# Varying a minibinder against Lsr2

The target is the nucleoid-associated protein Lsr2 from Actinomycetes.

Target sequence: MATVTRYEITDDIDGKPLDVDDLNVVDWSWRGVDYQFDTSTANLQRIESGRVPVSTLLTRSRRKGGRRQATTRRARSTAGVDTKQVREWARENGHDVSDRGRLPDHVVDAYLAR

Starting binder: SRRAERRAVAGARQRIREVGEIYGPPFDPIIRFLDANPGASLEQLEEQLYRLAARHPDNDDVVVAAMFMMRRIRRDMRALRRMQ

Backbone model:
């Protein structure tokens, strides 16, 4: 086993060197914008336990696509998506949805991420 | 397996309690749910987190914390399905 990786990666959350073998690439969306950060398993566990404030996550994330997605999000959220199927899936998966009207964005996002 | 599922449920319950200690009263209903429902499934815990976020839409820290906890629950559920 003679592979040496000289690639240095920086943990986006704490600014420290990040081992490639401990790299987690995390995608997340907030208010219509897609974000990404690279971090360690330990830091991801802290995030999953609510120990990293949202301001830090936003400051340390990079924007995917580099634009506001309010209009794109609505188009993407409904393009090619059968709202009846989404409601049926949501009810089967424990999401509270109305029988009529627009689907909440978080329900459509959850369906697409299934 | 049932043992792996119980470990995942216990982990989710513990994370919810820890986050509830950080953010306080917004978590009171989900903490009461945990106490009243020791046998709650991952699906039920995810639903409770969803309802928590929906009740506090302008509290960014609470909503994002709930989102990441639901993300972890979904990952655990996918892993459990692969064991079946």
């Amino acid at each position: 086993m003679a592979t040496v990786t000289r690639y240095e990666i920086t943990d986006d959350i704490d600014g420290k060197p990040l081992d490639v073998d401990d790299l987690n690439v995390v995608d997340w969306s907030w208010r219509g914008v897609d974000y990404q950060f690279d971090t360690s398993t330990a830091n991801l566990q802290r995030i999953e336990s609510g120990r990293v404030p949202v301001s830090t996550l936003l400051t340390r994330s990079r924007r995917k696509g580099g634009r506001r997605q309010a209009t794109t999000r609505r188009a993407r959220s409904t393009a090619g998506v059968d709202t009846k199927q989404v409601r049926e899936w949501a009810r089967e998966n424990g999401h509270d949805v109305s029988d009529r009207g627009r689907l909440p964005d978080h329900v459509v996002d959850a369906y697409l991420a299934r | 397996s049932r043992r792996a599922e119980r470990r995942a449920v216990a982990g989710a319950r513990q994370r919810i309690r820890e986050v509830g200690e950080i953010y306080g009263p917004p978590f009171d209903p989900i903490i009461r749910f945990l106490d009243a429902n020791p046998g709650a499934s991952l699906e039920q815990l995810e639903e409770q987190l969803y309802r928590l976020a929906a009740r506090h839409p302008d509290n960014d820290d609470v909503v994002v914390a709930a989102m990441f906890m639901m993300r972890r629950i979904r990952r655990d559920m996918r892993a459990l399905r692969r064991m079946q």

Every structure and outcome described here is a computed prediction, and none comes from a binding measurement.

Step 1. D61V replaces Asp61 on the binder's fourth helix, which rests against target Val54 and hydrogen-bonds to its backbone. The variant is predicted to bind worse and is set aside. Valine hardly reaches Val54, the binder shifts, and its Ile22 leaves target Arg51. A likely cause is that valine's side chain cannot make the hydrogen bond.

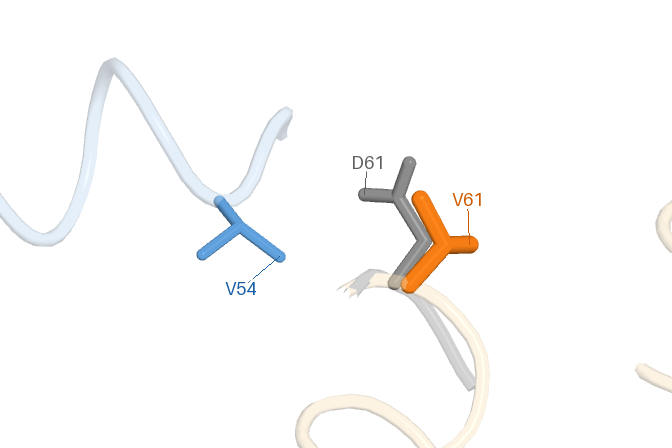
D61V beside target Val54, with the old side chain in gray, the new one in orange and the target in blue. Only one of the repeated predictions is pictured each time, with dashes for its possible hydrogen bonds; only those that persist from model to model count as bonds in the text.

Step 2. V63F enlarges a residue on binder helix 4 that lies against target Trp30. By the model, this design is less likely to bind, so valine stays. Phenylalanine meets the same tryptophan and finds no new partner, suggesting that the extra bulk has nothing useful to do here.

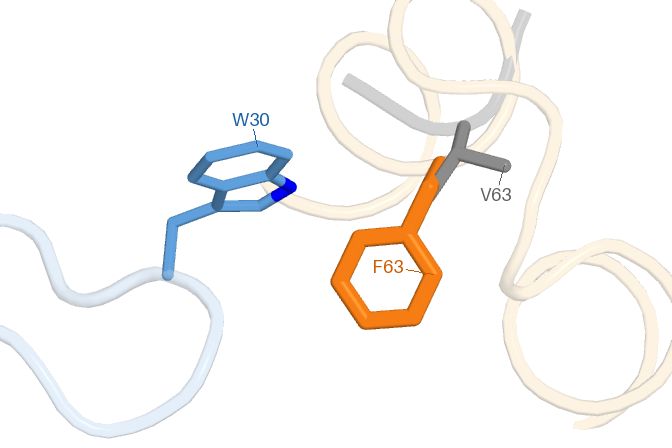
V63F next to target Trp30.

Step 3. R15T and E47N come together. Binder Arg15, on helix 1, grazes target Glu48 and Ser49, while binder Glu47, on helix 3, has no lasting contact with Lsr2. The pair is predicted to be tolerated, with no clear gain, and is not kept. Thr15 settles against Ser49, binder Phe68 gains contact with Glu48, and Asn47 stays off the interface. The added contacts seem to count for little.

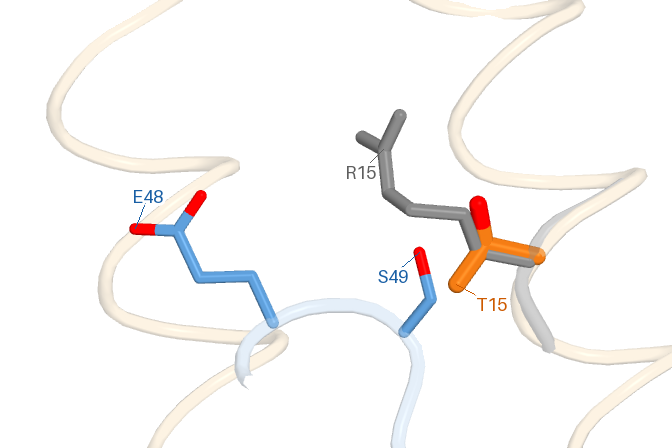
R15T with target Glu48 and Ser49.

Step 4. D60I and M69R both alter binder helix 4. Asp60 leans on target Trp30 and forms a salt bridge with target Arg31, while Met69 only brushes target Glu48. The combination is predicted to be very damaging and is dropped. The model cannot place this binder reliably, so its contacts are unknown. Losing the salt bridge may be responsible, but so may the new charge at position 69.

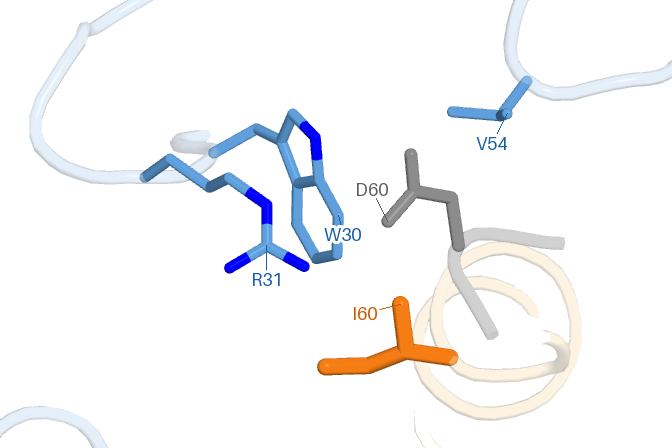
D60I overlaid on the earlier pose, near target Trp30, Arg31 and Val54.

Step 5. E18W puts tryptophan on binder helix 1, where glutamate pairs with the positive charge of target Arg51. Predicted binding is worse, and the start remains the best design so far. Tryptophan lies against Arg51 without the salt bridge, and binder Ile22 loses contact with that arginine. The large ring may disturb the local packing.

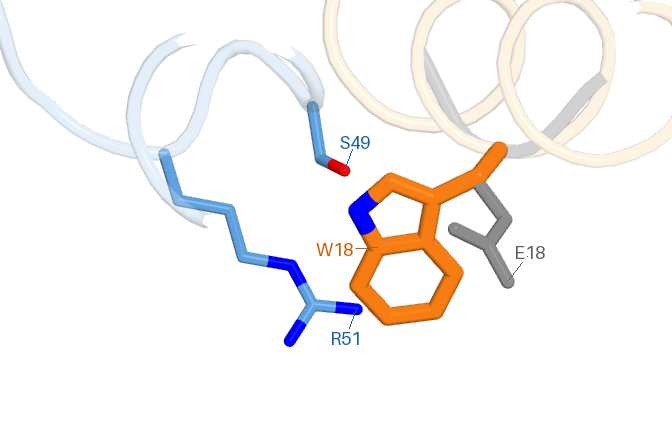
E18W alongside target Ser49 and Arg51.

Step 6. R15H changes the binder arginine that skims target Glu48 and Ser49. The model rates the variant less likely to bind, and it is discarded. Histidine sits against Glu48 and hydrogen-bonds both to its backbone and to Ser49, while the backbone of binder Pro57 loses a hydrogen bond to target Arg31. With bonds gained as well as lost, the contacts do not readily explain the result.

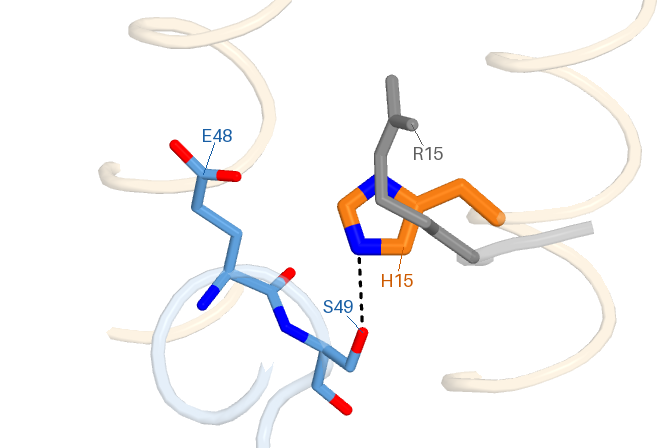
R15H with target Glu48 and Ser49.

Step 7. D61L and R72Q replace two charged residues on binder helix 4. Asp61 bonds to the backbone of target Val54, and Arg72 lies along target Glu48 in a salt bridge. This design is predicted to bind far worse and goes no further. No dependable binding pose emerges. Giving up both polar links is a plausible cause, though the two mutations cannot be weighed separately.

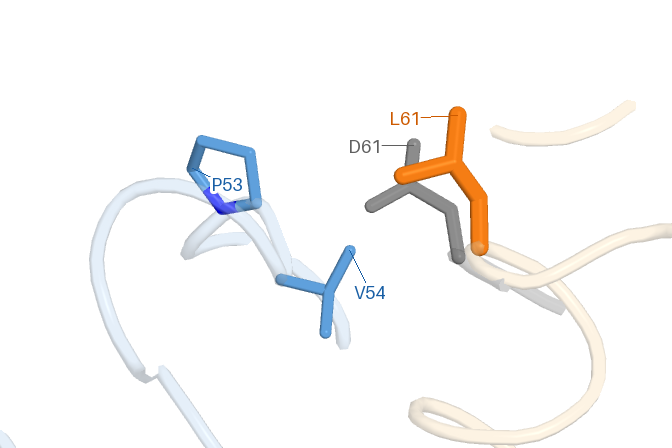
D61L overlaid on the earlier pose, beside target Pro53 and Val54.

Step 8. R71Q removes a charge from binder helix 4, at a residue in faint contact with target Val26, Asp27 and Leu44. Predicted binding is about the same, so arginine is retained. Glutamine just reaches target Asp27 and Trp28, and binder Val63 parts from target Trp30. The arginine apparently contributes little in this pose.

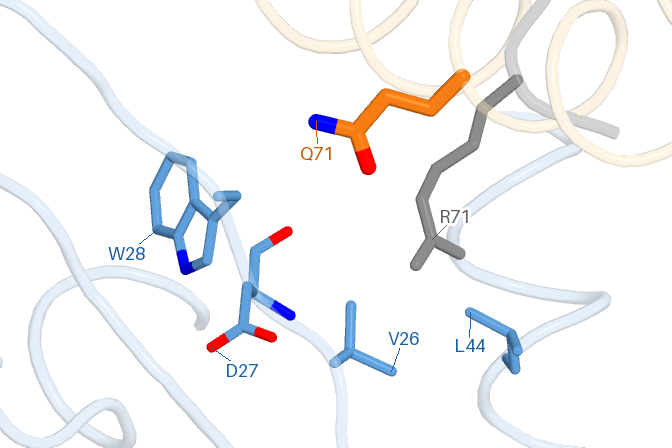
R71Q among target Val26, Asp27, Trp28 and Leu44.

Step 9. V64F changes the valine on binder helix 4 that nestles among target Trp28, Trp30 and Val54. By the model, the result is far less likely to bind, and valine stays. Phenylalanine keeps those partners and adds target Val52, Pro53 and Leu57, while the binder moves and makes new contacts through its Arg15, Phe68 and Arg71. The ring is probably too large for a site that suits valine, so more contacts need not mean a better fit.

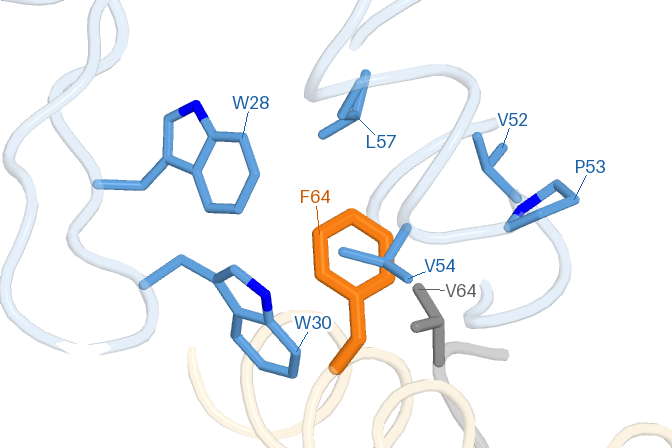
V64F surrounded by target Trp28, Trp30, Val52, Pro53, Val54 and Leu57.

Step 10. D61I puts isoleucine in place of the binder aspartate that bonds to the backbone of target Val54. The mutation is predicted to be damaging and is left behind. Isoleucine still presses against Val54 but makes no hydrogen bond. Target Arg31 also trades its bond to binder Pro57 for a salt bridge with binder Asp58. As with valine, a purely hydrophobic side chain seems a poor substitute for a polar one here.

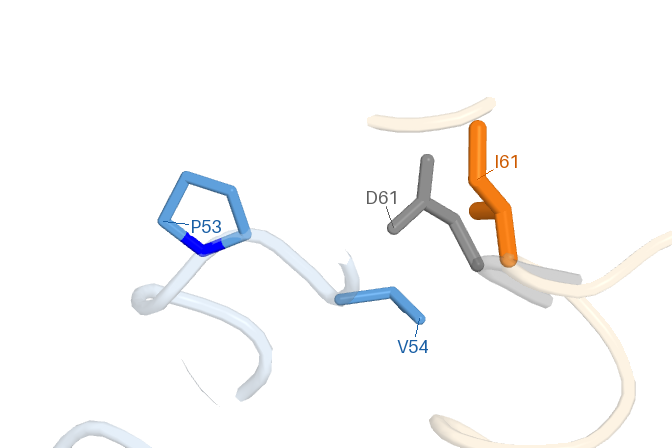
D61I next to target Pro53 and Val54.

Step 11. I22H alters a residue on binder helix 1 that rests on target Arg51. The model finds the variant about as likely to bind, and the best design so far is unchanged. Histidine makes only glancing contact with Arg51, which suggests that close packing here is dispensable.

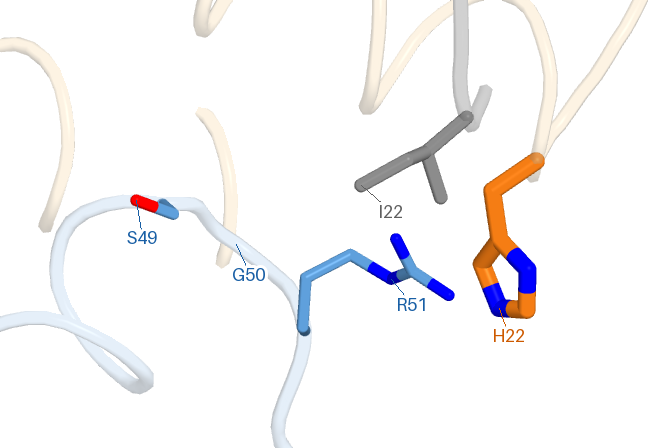
I22H near target Ser49, Gly50 and Arg51.

Step 12. A65L lengthens a side chain on binder helix 4 that scarcely reaches target Gly50. The variant is predicted to bind far better and becomes the best design so far. Leucine now sits against Gly50, the pose adjusts, and binder Pro57 loses its hydrogen bond to target Arg31. Glycine has no side chain to cover its backbone, so leucine probably fills space over this loop that alanine leaves empty.

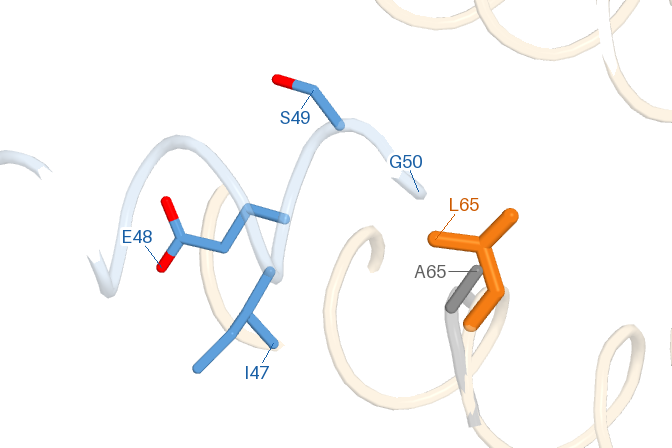
A65L with target Ile47, Glu48, Ser49 and Gly50.

Step 13. E18A, made on the design carrying Leu65, trims the binder glutamate that forms a salt bridge with target Arg51. The change is predicted to be tolerated but offers no advantage and is not adopted. Alanine has no stable contact with Lsr2. The salt bridge thus appears optional, hinting that tryptophan's earlier cost comes more from bulk than from lost charge.

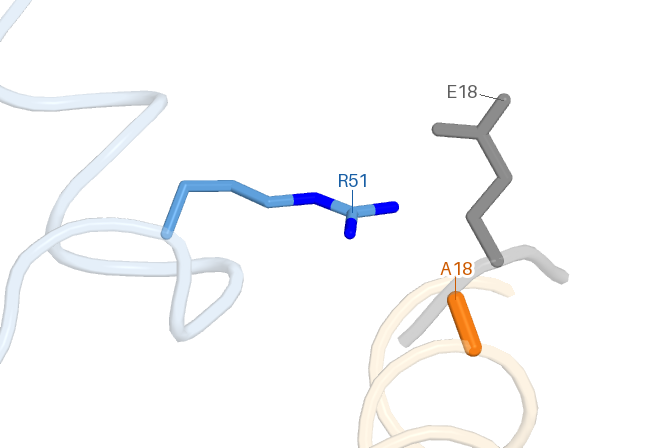
E18A and target Arg51.

Step 14. V19H replaces the valine on binder helix 1 that lies against target Ser49. By the model, binding becomes far less likely, and the mutation is rejected. There is no trustworthy pose from which to read contacts. One possibility is that a larger, polar ring does not fit so close to the target.

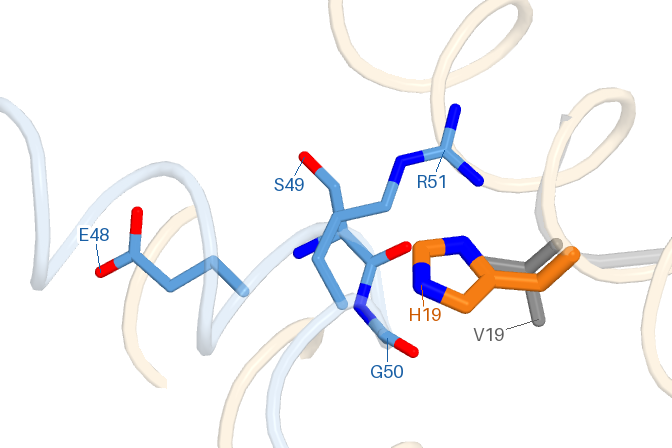
V19H overlaid on the earlier pose, with target Glu48, Ser49, Gly50 and Arg51.

Step 15. Y50F removes the hydroxyl from binder Tyr50, a helix 3 residue with no persistent target contact. The variant is predicted to bind worse, so tyrosine stays. Phenylalanine has no regular partner on Lsr2 either, and the contacts leave the loss unexplained. The hydroxyl might help support the binder's own fold.

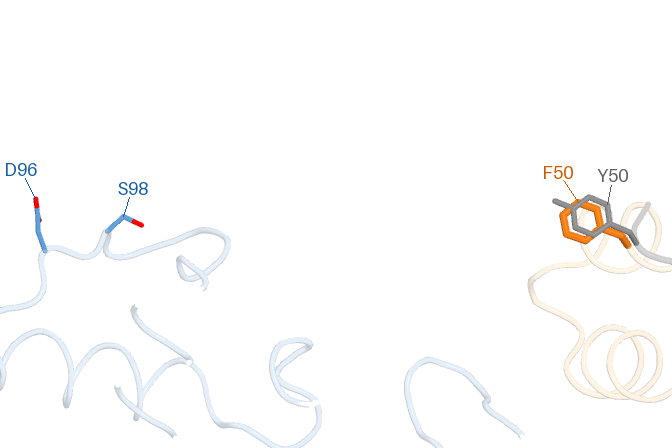
Y50F with target Asp96 and Ser98.

Step 16. R75I swaps out an arginine on binder helix 4 that forms a salt bridge with target Glu48. The mutation is predicted to be advantageous and joins Leu65 in the best design so far. Isoleucine makes no sustained contact with Lsr2, but the binder repositions and its Arg15 comes to rest on Glu48. The benefit may be indirect, perhaps from less crowding of positive charges near binder Arg71 and Arg72.

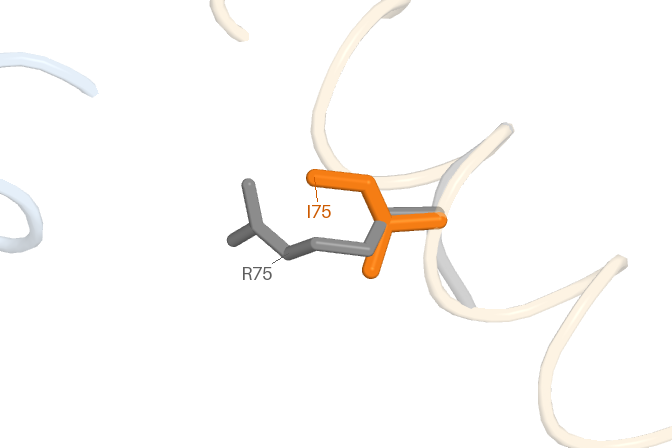
R75I, with no target residue close enough to be drawn.

Step 17. V19G and D61Q change binder helices 1 and 4. Val19 rests on target Ser49, while Asp61 by now only grazes target Val54. Together they are predicted to be advantageous, and both are kept. Gly19 hardly meets Ser49, whereas Gln61 lies against Val54 and restores the hydrogen bond to its backbone. The pose shifts, bringing binder Leu65 onto target Glu48 and Ser49, and binder Met69 onto Glu48. Glutamine's longer polar side chain and the room left by glycine may both help, but neither is tested alone.

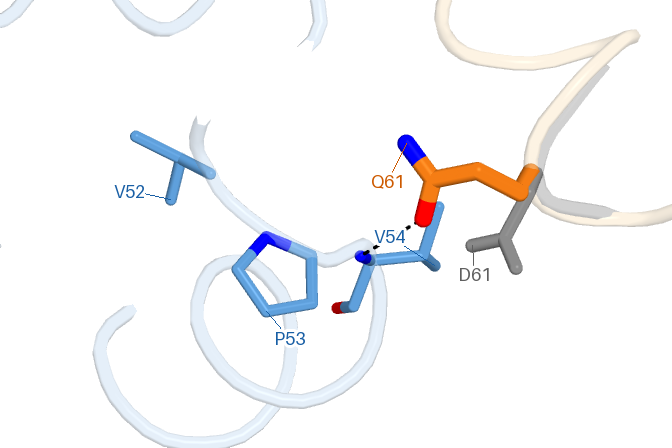
D61Q beside target Val52, Pro53 and Val54.

The best design overall carries V19G, D61Q, A65L and R75I. It is predicted to bind far better than the start, and its interface is modelled with confidence.

Final binder: SRRAERRAVAGARQRIREGGEIYGPPFDPIIRFLDANPGASLEQLEEQLYRLAARHPDNDQVVVLAMFMMRRIRIDMRALRRMQ

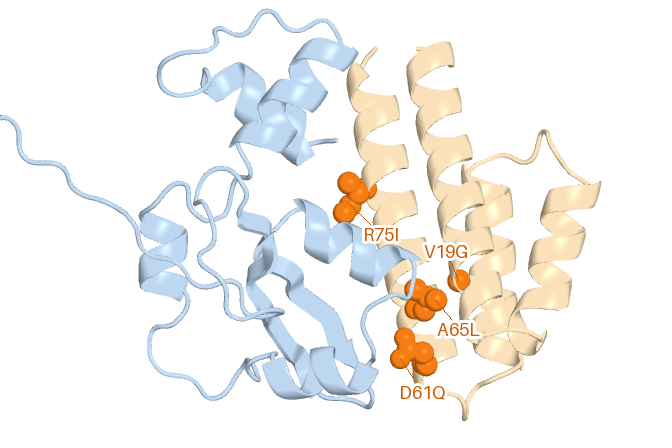
The final complex, with Lsr2 in pale blue, the binder in pale orange and the side chains that differ from the start as orange spheres.

The predictions favor a binder that lays the hydrophobic face of helix 4 across the target's Trp28, Trp30 and Val54. Binder Val64 touches all three, Met67 covers Trp28, and Phe68 reaches target Val26, Trp28, Phe37, Ile47 and Leu57, although Met67 and Phe68 are never varied. Size preferences depend on the site: valine beats phenylalanine at binder positions 63 and 64, while leucine is much preferred to alanine at 65, facing target Gly50.

Around this core, the favored design makes polar links. Binder position 61 appears to need a side chain that can hydrogen-bond to the backbone of target Val54. Binder Asp60 pairs with target Arg31, and binder Arg71 and Arg72 with target Glu48. Asp60 and Arg72 look worth keeping, though each is only changed alongside another mutation. Not every salt bridge matters, since binder position 18 tolerates alanine and 75 does better with isoleucine. Helix 1 covers the target stretch from Glu48 to Arg51, with binder Tyr23 bonding to the backbone of target Gly50.

On the binder, the predictions argue against hydrophobic replacements at 61, aromatic bulk at 18, 63 and especially 64, histidine at 15 or 19, and loss of the Tyr50 hydroxyl. They favor side chains that fit the available space over those that simply touch more of Lsr2.